# A Minibinder Meets a Helical Site on a Cyclic Nucleotide-Binding Protein

The target is a bacterial cyclic nucleotide-binding domain-containing protein: MVDPKLLREVPFFHDLTDNEVAVMSGVVNRKNFKTGDTIFKESEDGAALYIIKKGEVKACKTAPDGELFTLTIMKDGEIFGEMSFLDGRPRSATVVAVSDLETYVVDKNDFETLVDANPRIIYKLLRNIVFTIHSIVRGMNSRYIEMINYMWGRRR

The starting design is a 65-residue minibinder: SDREEVRKMVEALEESGGDPEEFVKRAAKVSKKVKNRLAVIAFFLGALLLGMDEDEAIEAYEALQ

The two are predicted to dock like this:
């Protein structure tokens, strides 16, 4: 479906061998969106992982007053939808294209089939997802600590 | 549903005390052969969280089969 040479250039697949990328070329699908499109909404069922080939998205939550507020912006090479992909729970945020958007998509069911013959791909992709989550969490913790120190002058 | 094997795998991780060898030992008790795809994914997540590298995780996974 997708050209393996194009997948080879995707940072998310950086640690896959050429054979493993060839396997992934049969699992990954392309999906494009226009500026303003909603990719998925908070509380929807769905378990696809999205990899941004080109463009930007924003992840949003609904505030108590009913307005959307932006949690984060993600761009080329970054992933979204990873939480529902990992735990199967409904989408935790609404994701909206803030530019024309080209994505690669991995459906959870197709990912799970890799367990049967390609457990090493499973390990590597999970590692790459965990690194994404870890990077986000570390950034949030650093900013949180800075805010606390500023507001209360706390020493750590 | 395959949720019971997944739950037992999460329990194996929680009860491991952060020790990869204890985790693998407990994971082997989840069932005689861990066949549930979600339980295998939970195993690999546990292995990653405990700092097992690729070769360690695959070797341990093969021992569960």
């Amino acid at each position: 479906m997708v050209d393996p040479k194009l997948l080879r250039e995707v940072p998310f697949f950086h640690d896959l061998t050429d054979n493993e990328v060839a396997v992934m070329s049969g699992v990954v699908n392309r999906k494009n969106f226009k500026t303003g499109d909603t990719i998925f909404k908070e509380s929807e069922d769905g378990a696809a992982l999205y990899i941004i080939k080109k463009g930007e998205v924003k992840a949003c939550k609904t505030a108590p007053d009913g307005e959307l507020f932006t949690l984060t912006i993600m761009k080329d090479g970054e992933i979204f939808g990873e939480m529902s992909f990992l735990d199967g729970r409904p989408r935790s945020a609404t994701v909206v294209a803030v530019s024309d958007l080209e994505t690669y998509v991995v459906d959870k069911n197709d990912f799970e089939t890799l367990v049967d013959a390609n457990p090493r791909i499973i390990y590597k992709l999970l590692r790459n997802i965990v690194f994404t989550i870890h990077s986000i969490v570390r950034g949030m913790n650093s900013r949180y600590i800075e805010m606390i120190n500023y507001m209360w002058g706390r020493r750590r | 549903s395959d949720r019971e094997e997944v739950r037992k795998m999460v329990e194996a991780l929680e009860e491991s005390g952060g020790d990869p060898e204890e985790f693998v030992k407990r994971a082997a008790k989840v069932s005689k052969k861990v066949k549930n795809r979600l339980a295998v994914i939970a195993f690999f997540l546990g292995a990653l969280l405990l700092g097992m590298d690729e070769d360690e995780a695959i070797e341990a996974y093969e021992a569960l089969q």

The site lies on the target's helices, where the largely nonpolar Phe111, Val115, Pro119, Ile122, Tyr123 and Leu126 sit among the charged Glu112, Asp116, Arg120, Lys124 and Arg127. The binder covers it with helices 3 and 4 and the loop between them.

All structures and changes in binding come from computation, not measurement. Each mutant is made from and compared with the baseline, the best design up to that point.

## 1. E54P and Y61F

This mutant is predicted to bind far more weakly. In the baseline's helix 4, Glu54 forms salt bridges with target Arg120 and Lys124 and a backbone hydrogen bond to Tyr123, while the binder's Tyr61 rests against target Pro119. Proline removes the charge and may distort the helix, whereas phenylalanine removes only a hydroxyl. The mutant cannot be placed reliably on the target, and the two effects cannot be separated.

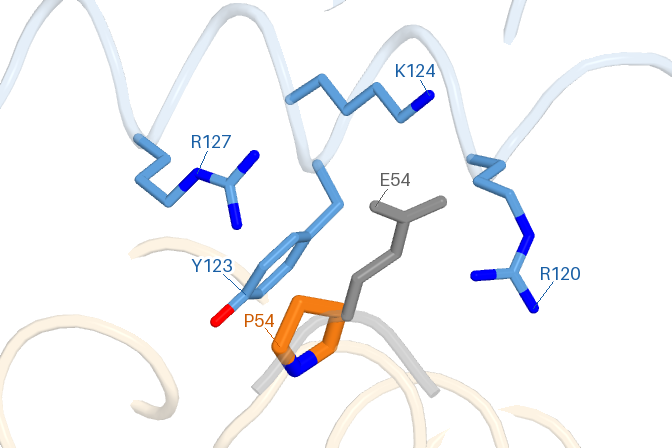
E54P beside target Arg120, Tyr123, Lys124 and Arg127, with the old side chain gray, the new one orange and target residues blue. These views use one predicted model apiece and draw its polar contacts as dashes; only those that persist from model to model count as bonds in the text.

## 2. L48Q and E54I

Predicted affinity falls sharply. Leu48, on binder helix 3, normally lies against target Tyr123, Leu126 and Arg127. Glutamine brings a polar amide to this mostly nonpolar contact, and isoleucine at 54 cannot form salt bridges. Either could be costly, but no dependable bound structure emerges to distinguish them.

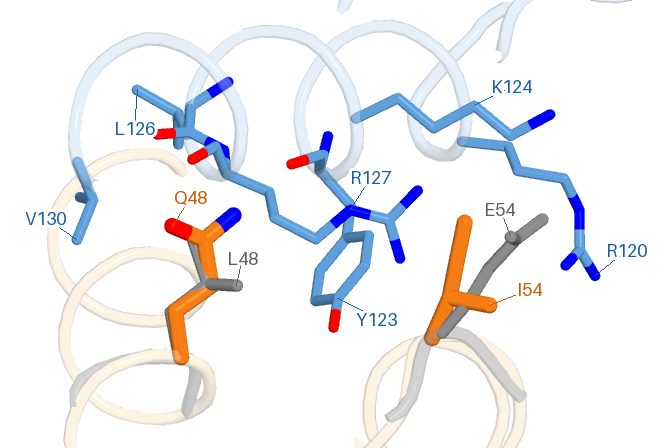
E54I and L48Q laid onto the baseline pose, near target Arg120, Tyr123, Lys124 and Leu126.

## 3. V40A and L48I

Predicted affinity is essentially unchanged, and the starting design remains the baseline. On binder helix 3, Ala40 only grazes target Val115, against which valine was seated. The binder's Ile48 keeps leucine's partners and adds target Val130. A loss may offset a gain, or both mutations may matter little here.

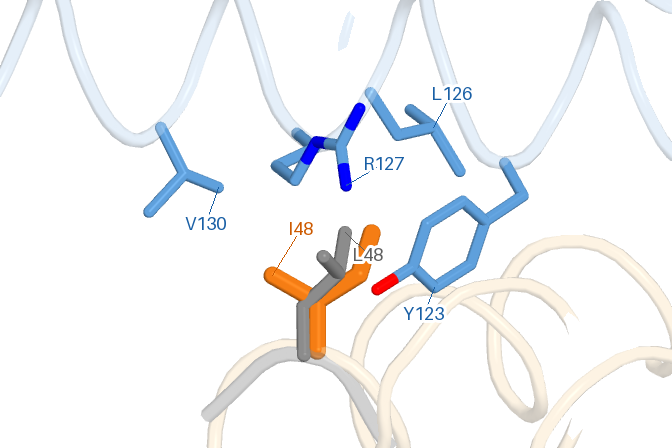
L48I among target Tyr123, Leu126, Arg127 and Val130.

## 4. E54A

This mutation is predicted to weaken binding greatly. Alanine still touches target Tyr123, but the hydrogen bond to that residue disappears, along with the salt bridges to Arg120 and Lys124. The binder's Glu54 probably anchors helix 4 to this basic patch, and its loss could also explain mutants 1 and 2.

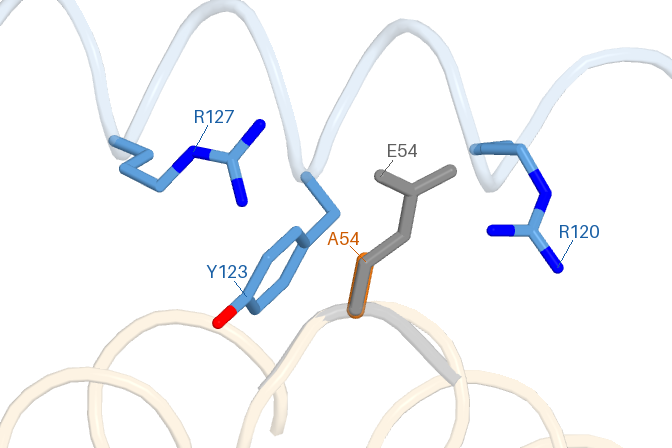
E54A near target Arg120, Tyr123 and Arg127, with the old binder laid onto the new pose.

## 5. R37E

The mutant is expected to be a much weaker binder. Arg37, on binder helix 3, lies along target Glu112, Thr113 and Val115 and forms a salt bridge with Asp116. With glutamate in its place, the model finds no convincing binding arrangement. Repulsion from the target's acidic side chains is a likely cause.

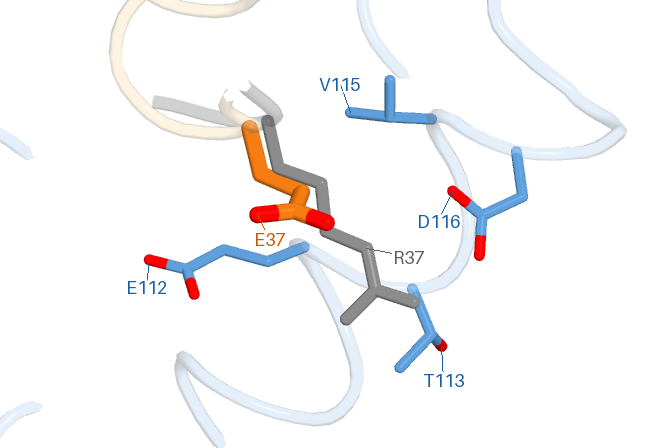
R37E laid onto the baseline pose, beside target Glu112, Thr113, Val115 and Asp116.

## 6. L48V

This mutant is predicted to bind more tightly and becomes the baseline. Valine retains target Tyr123, Leu126 and Arg127 and also reaches Val130. Nearby, binder Leu49 gains contact with target Val130, while binder Leu45 eases away from target Leu126.

The shorter side chain may let this end of helix 3 settle differently. Contact between position 48 and Val130 may not be the whole explanation, since isoleucine also makes it in mutant 3, alongside V40A, without a net gain.

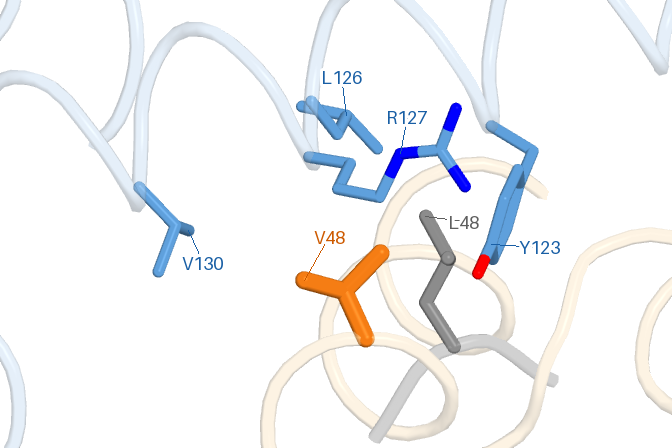
L48V with target Tyr123, Leu126, Arg127 and Val130.

## 7. A42Q and D53T

Predicted affinity rises, and both mutations join L48V in the baseline. Position 42, on binder helix 3, makes no consistent contact with the target as either alanine or glutamine. Position 53, in the binder's loop, only brushes target Tyr123 before and after. The contacts do not explain the gain, and neither mutation can be credited alone.

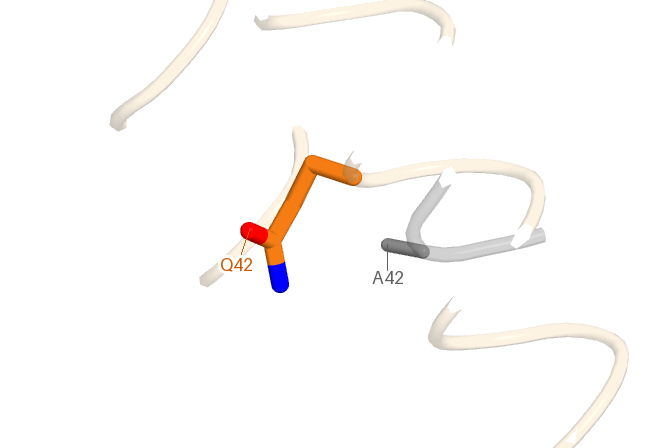
A42Q, with no target residue near enough to be drawn.

## 8. F44I and L45R

Together these mutations are predicted to weaken binding severely. On binder helix 3, Phe44 fits against target Pro119, Ile122 and Tyr123, while its neighbor Leu45 skims target Leu126 and Val130. The mutant has no trustworthy placement. Isoleucine may fill the ring's space poorly, or arginine may bring a charge too close to a nonpolar surface.

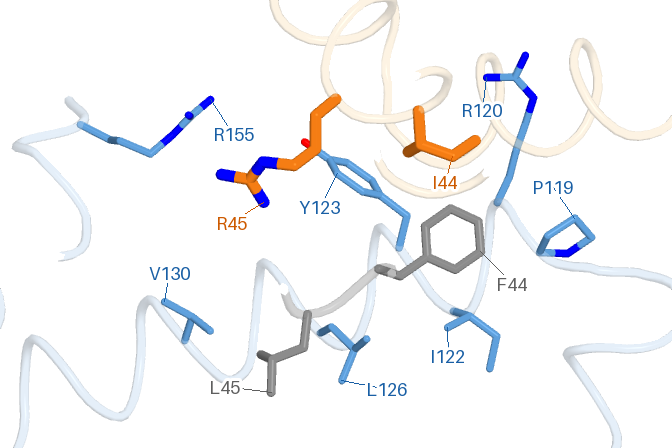
L45R and F44I laid onto the baseline pose, near target Pro119, Ile122, Tyr123, Leu126 and Val130.

## 9. V40A

Predicted affinity falls steeply. Shortening the binder's Val40 removes its contact with target Val115, and the binder adopts a different pose. Valine may help hold helix 3 in position. Yet mutant 3 carries the same mutation with little net effect, so the cost seems to depend on the surrounding sequence or on whether the pose holds.

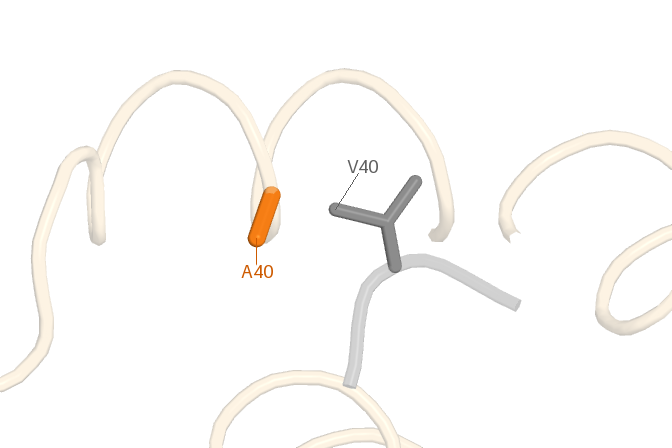
V40A, with the old binder laid onto the new pose and no target residue within drawing range.

## 10. I41W

This mutant is expected to be a far weaker binder. In the baseline, Ile41 on helix 3 nestles among target Phe111, Glu112, Val115 and Ile122. Tryptophan gives up the last two, reaches target Phe85, Leu86, Lys108 and Leu126, and hydrogen-bonds to the Leu86 backbone. Meanwhile, binder Arg37 loses its packing against target Glu112 and Val115. The bulky ring appears to win new partners at the expense of the original fit.

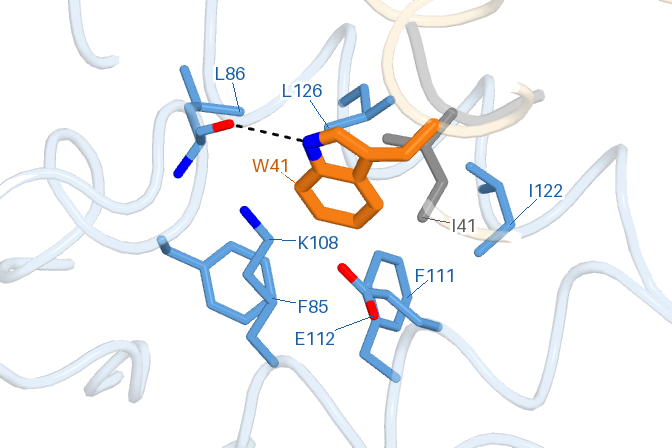
I41W among target Phe85, Leu86, Lys108, Phe111, Glu112, Ile122 and Leu126.

## 11. V40A and F44L

The mutant is predicted to bind about as tightly as the baseline and is not carried forward. The binder's Ala40 keeps a faint contact with target Val115, and its Leu44 holds target Pro119 and Ile122 but not Tyr123. Binder Arg37 also slips off target Glu112. These contacts do not reveal why the pair escapes the large penalty of V40A alone.

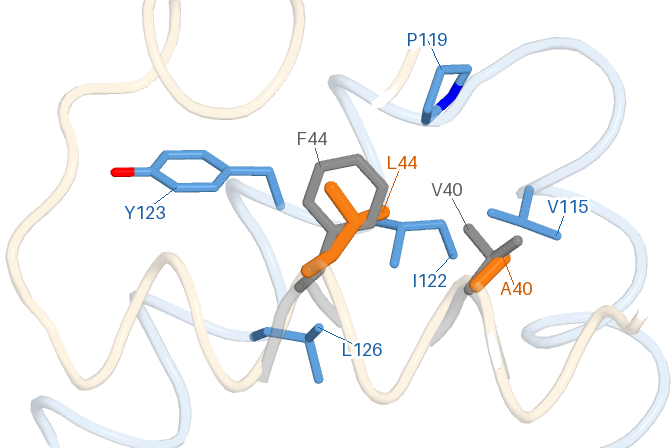
F44L and V40A beside target Val115, Pro119, Ile122, Tyr123 and Leu126.

## 12. K8R

Predicted affinity holds steady, and the baseline stands. Position 8 is on binder helix 1, where neither side chain engages the target consistently. Exchanging one positive residue for another there presumably leaves the interface undisturbed.

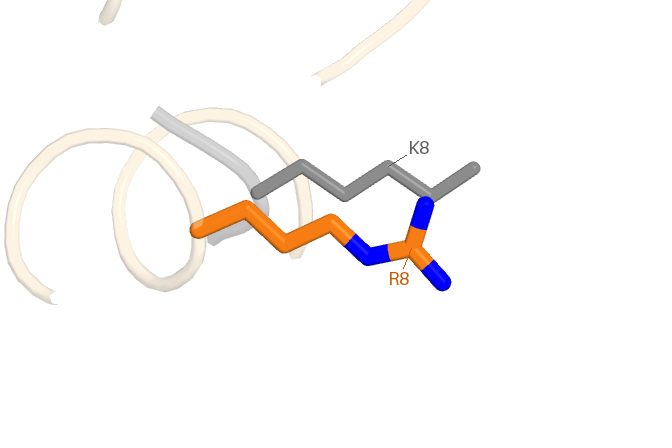
K8R, with no target residue close enough to appear.

## 13. L38P and F44L

This pair is predicted to weaken binding. Leu38, on binder helix 3, leans against target Glu112, which proline scarcely reaches. Binder Leu44 again loses target Tyr123. Proline is the likelier cause, because it lacks the backbone amide hydrogen used in a helix and F44L is tolerated in mutant 11, but it is not tested alone.

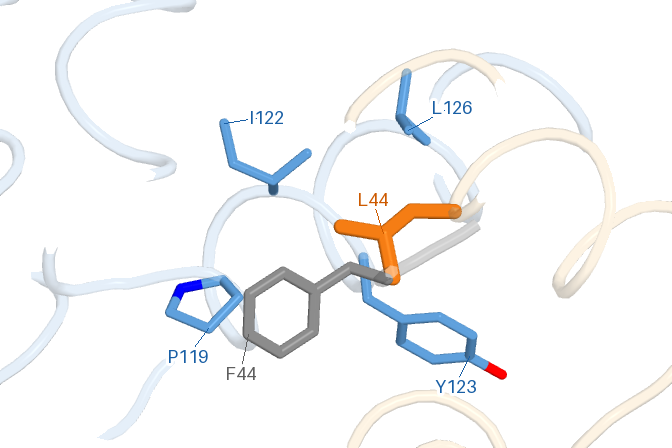
F44L near target Pro119, Ile122, Tyr123 and Leu126.

## 14. K25R and F44L

Binding is predicted to stay much the same, and neither mutation is kept. Position 25, on binder helix 2, has no lasting target contact with either side chain. Binder Leu44 keeps target Pro119 and Ile122 while releasing Tyr123, which suggests that this position can manage without an aromatic ring.

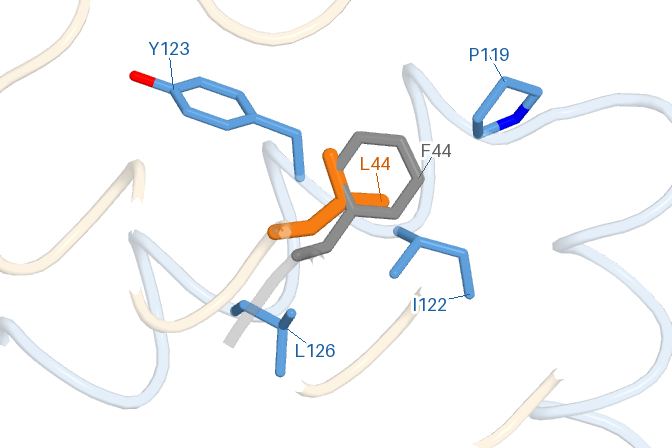
F44L with target Pro119, Ile122, Tyr123 and Leu126.

## 15. M52Y and D55H

The mutant is predicted to bind more weakly. In the binder's loop, position 52 keeps its backbone hydrogen bond to target Tyr123. On helix 4, however, His55 loses the salt bridge that aspartate made with target Arg120, and binder Glu54 loses its bridge to target Lys124. Poorer charge pairing is a plausible cause, although the new tyrosine may contribute.

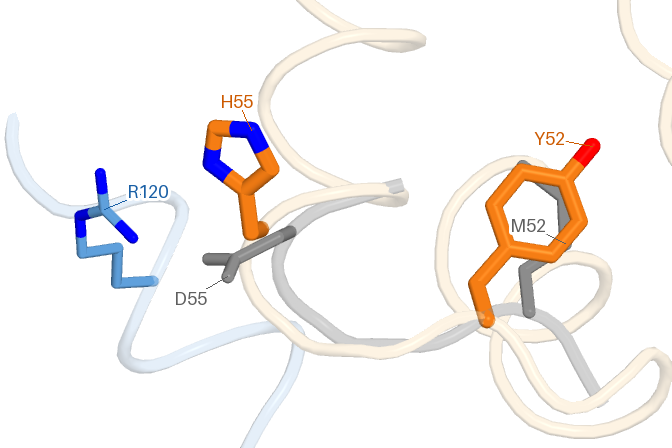
M52Y and D55H with target Arg120.

## 16. V40Y and L49W

Predicted affinity falls by a wide margin. On binder helix 3, Tyr40 still meets target Val115, while Trp49 keeps target Val130 but loses leucine's contact with Trp152. Binder Tyr61 gains a hydrogen bond to the backbone of target Val115, and binder Arg37 loses its contact with that residue. One or both large rings may disturb the seating of the helix.

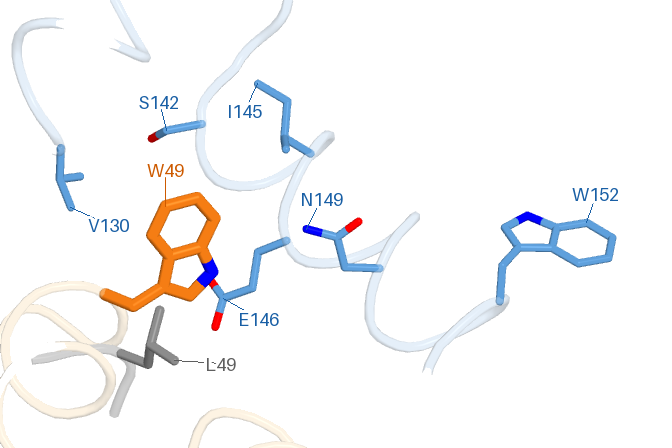
L49W near target Val130, Ile145, Asn149 and Trp152.

## What the target asks of a binder

The best design is mutant 7, which carries A42Q, L48V and D53T: SDREEVRKMVEALEESGGDPEEFVKRAAKVSKKVKNRLAVIQFFLGAVLLGMTEDEAIEAYEALQ

It is predicted to bind far more tightly than the starting design, and its interface is modelled with confidence.

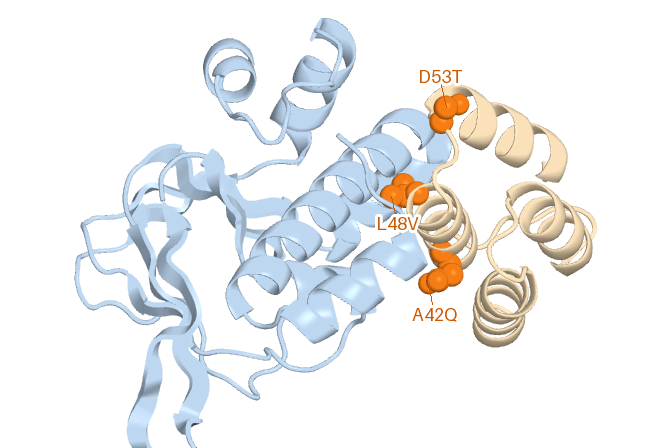
The final complex, with the target pale blue, the binder pale orange and the A42Q, L48V and D53T side chains as orange spheres.

The predictions favor a closely fitted nonpolar face on binder helix 3. Valine at 40 suits target Val115, and isoleucine at 41 suits the surface around target Phe111 and Ile122. Phenylalanine at 44 covers target Pro119 and Ile122, with leucine apparently tolerated. Valine at 48 is preferred to leucine and, with binder Leu49, extends the interface to target Val130 and Trp152. The binder's Ala57, Ile58 and Tyr61 add packing around target Pro119 and Tyr123, though none is tested alone.

Around this face, the predictions favor complementary charges: binder Arg37 opposite target Asp116, binder Glu54 opposite target Arg120 and Lys124, and probably binder Asp55 opposite Arg120. The binder's Gln42 and Thr53 are favored as a pair, for reasons the contacts leave open.

The predictions argue against reversing the charge at 37, removing it at 54 or placing tryptophan at 41, and alanine at 40 is risky. Less certainly, the paired mutations also warn against proline in the contact helices, polar side chains at 45 or 48, and large rings at 40 or 49.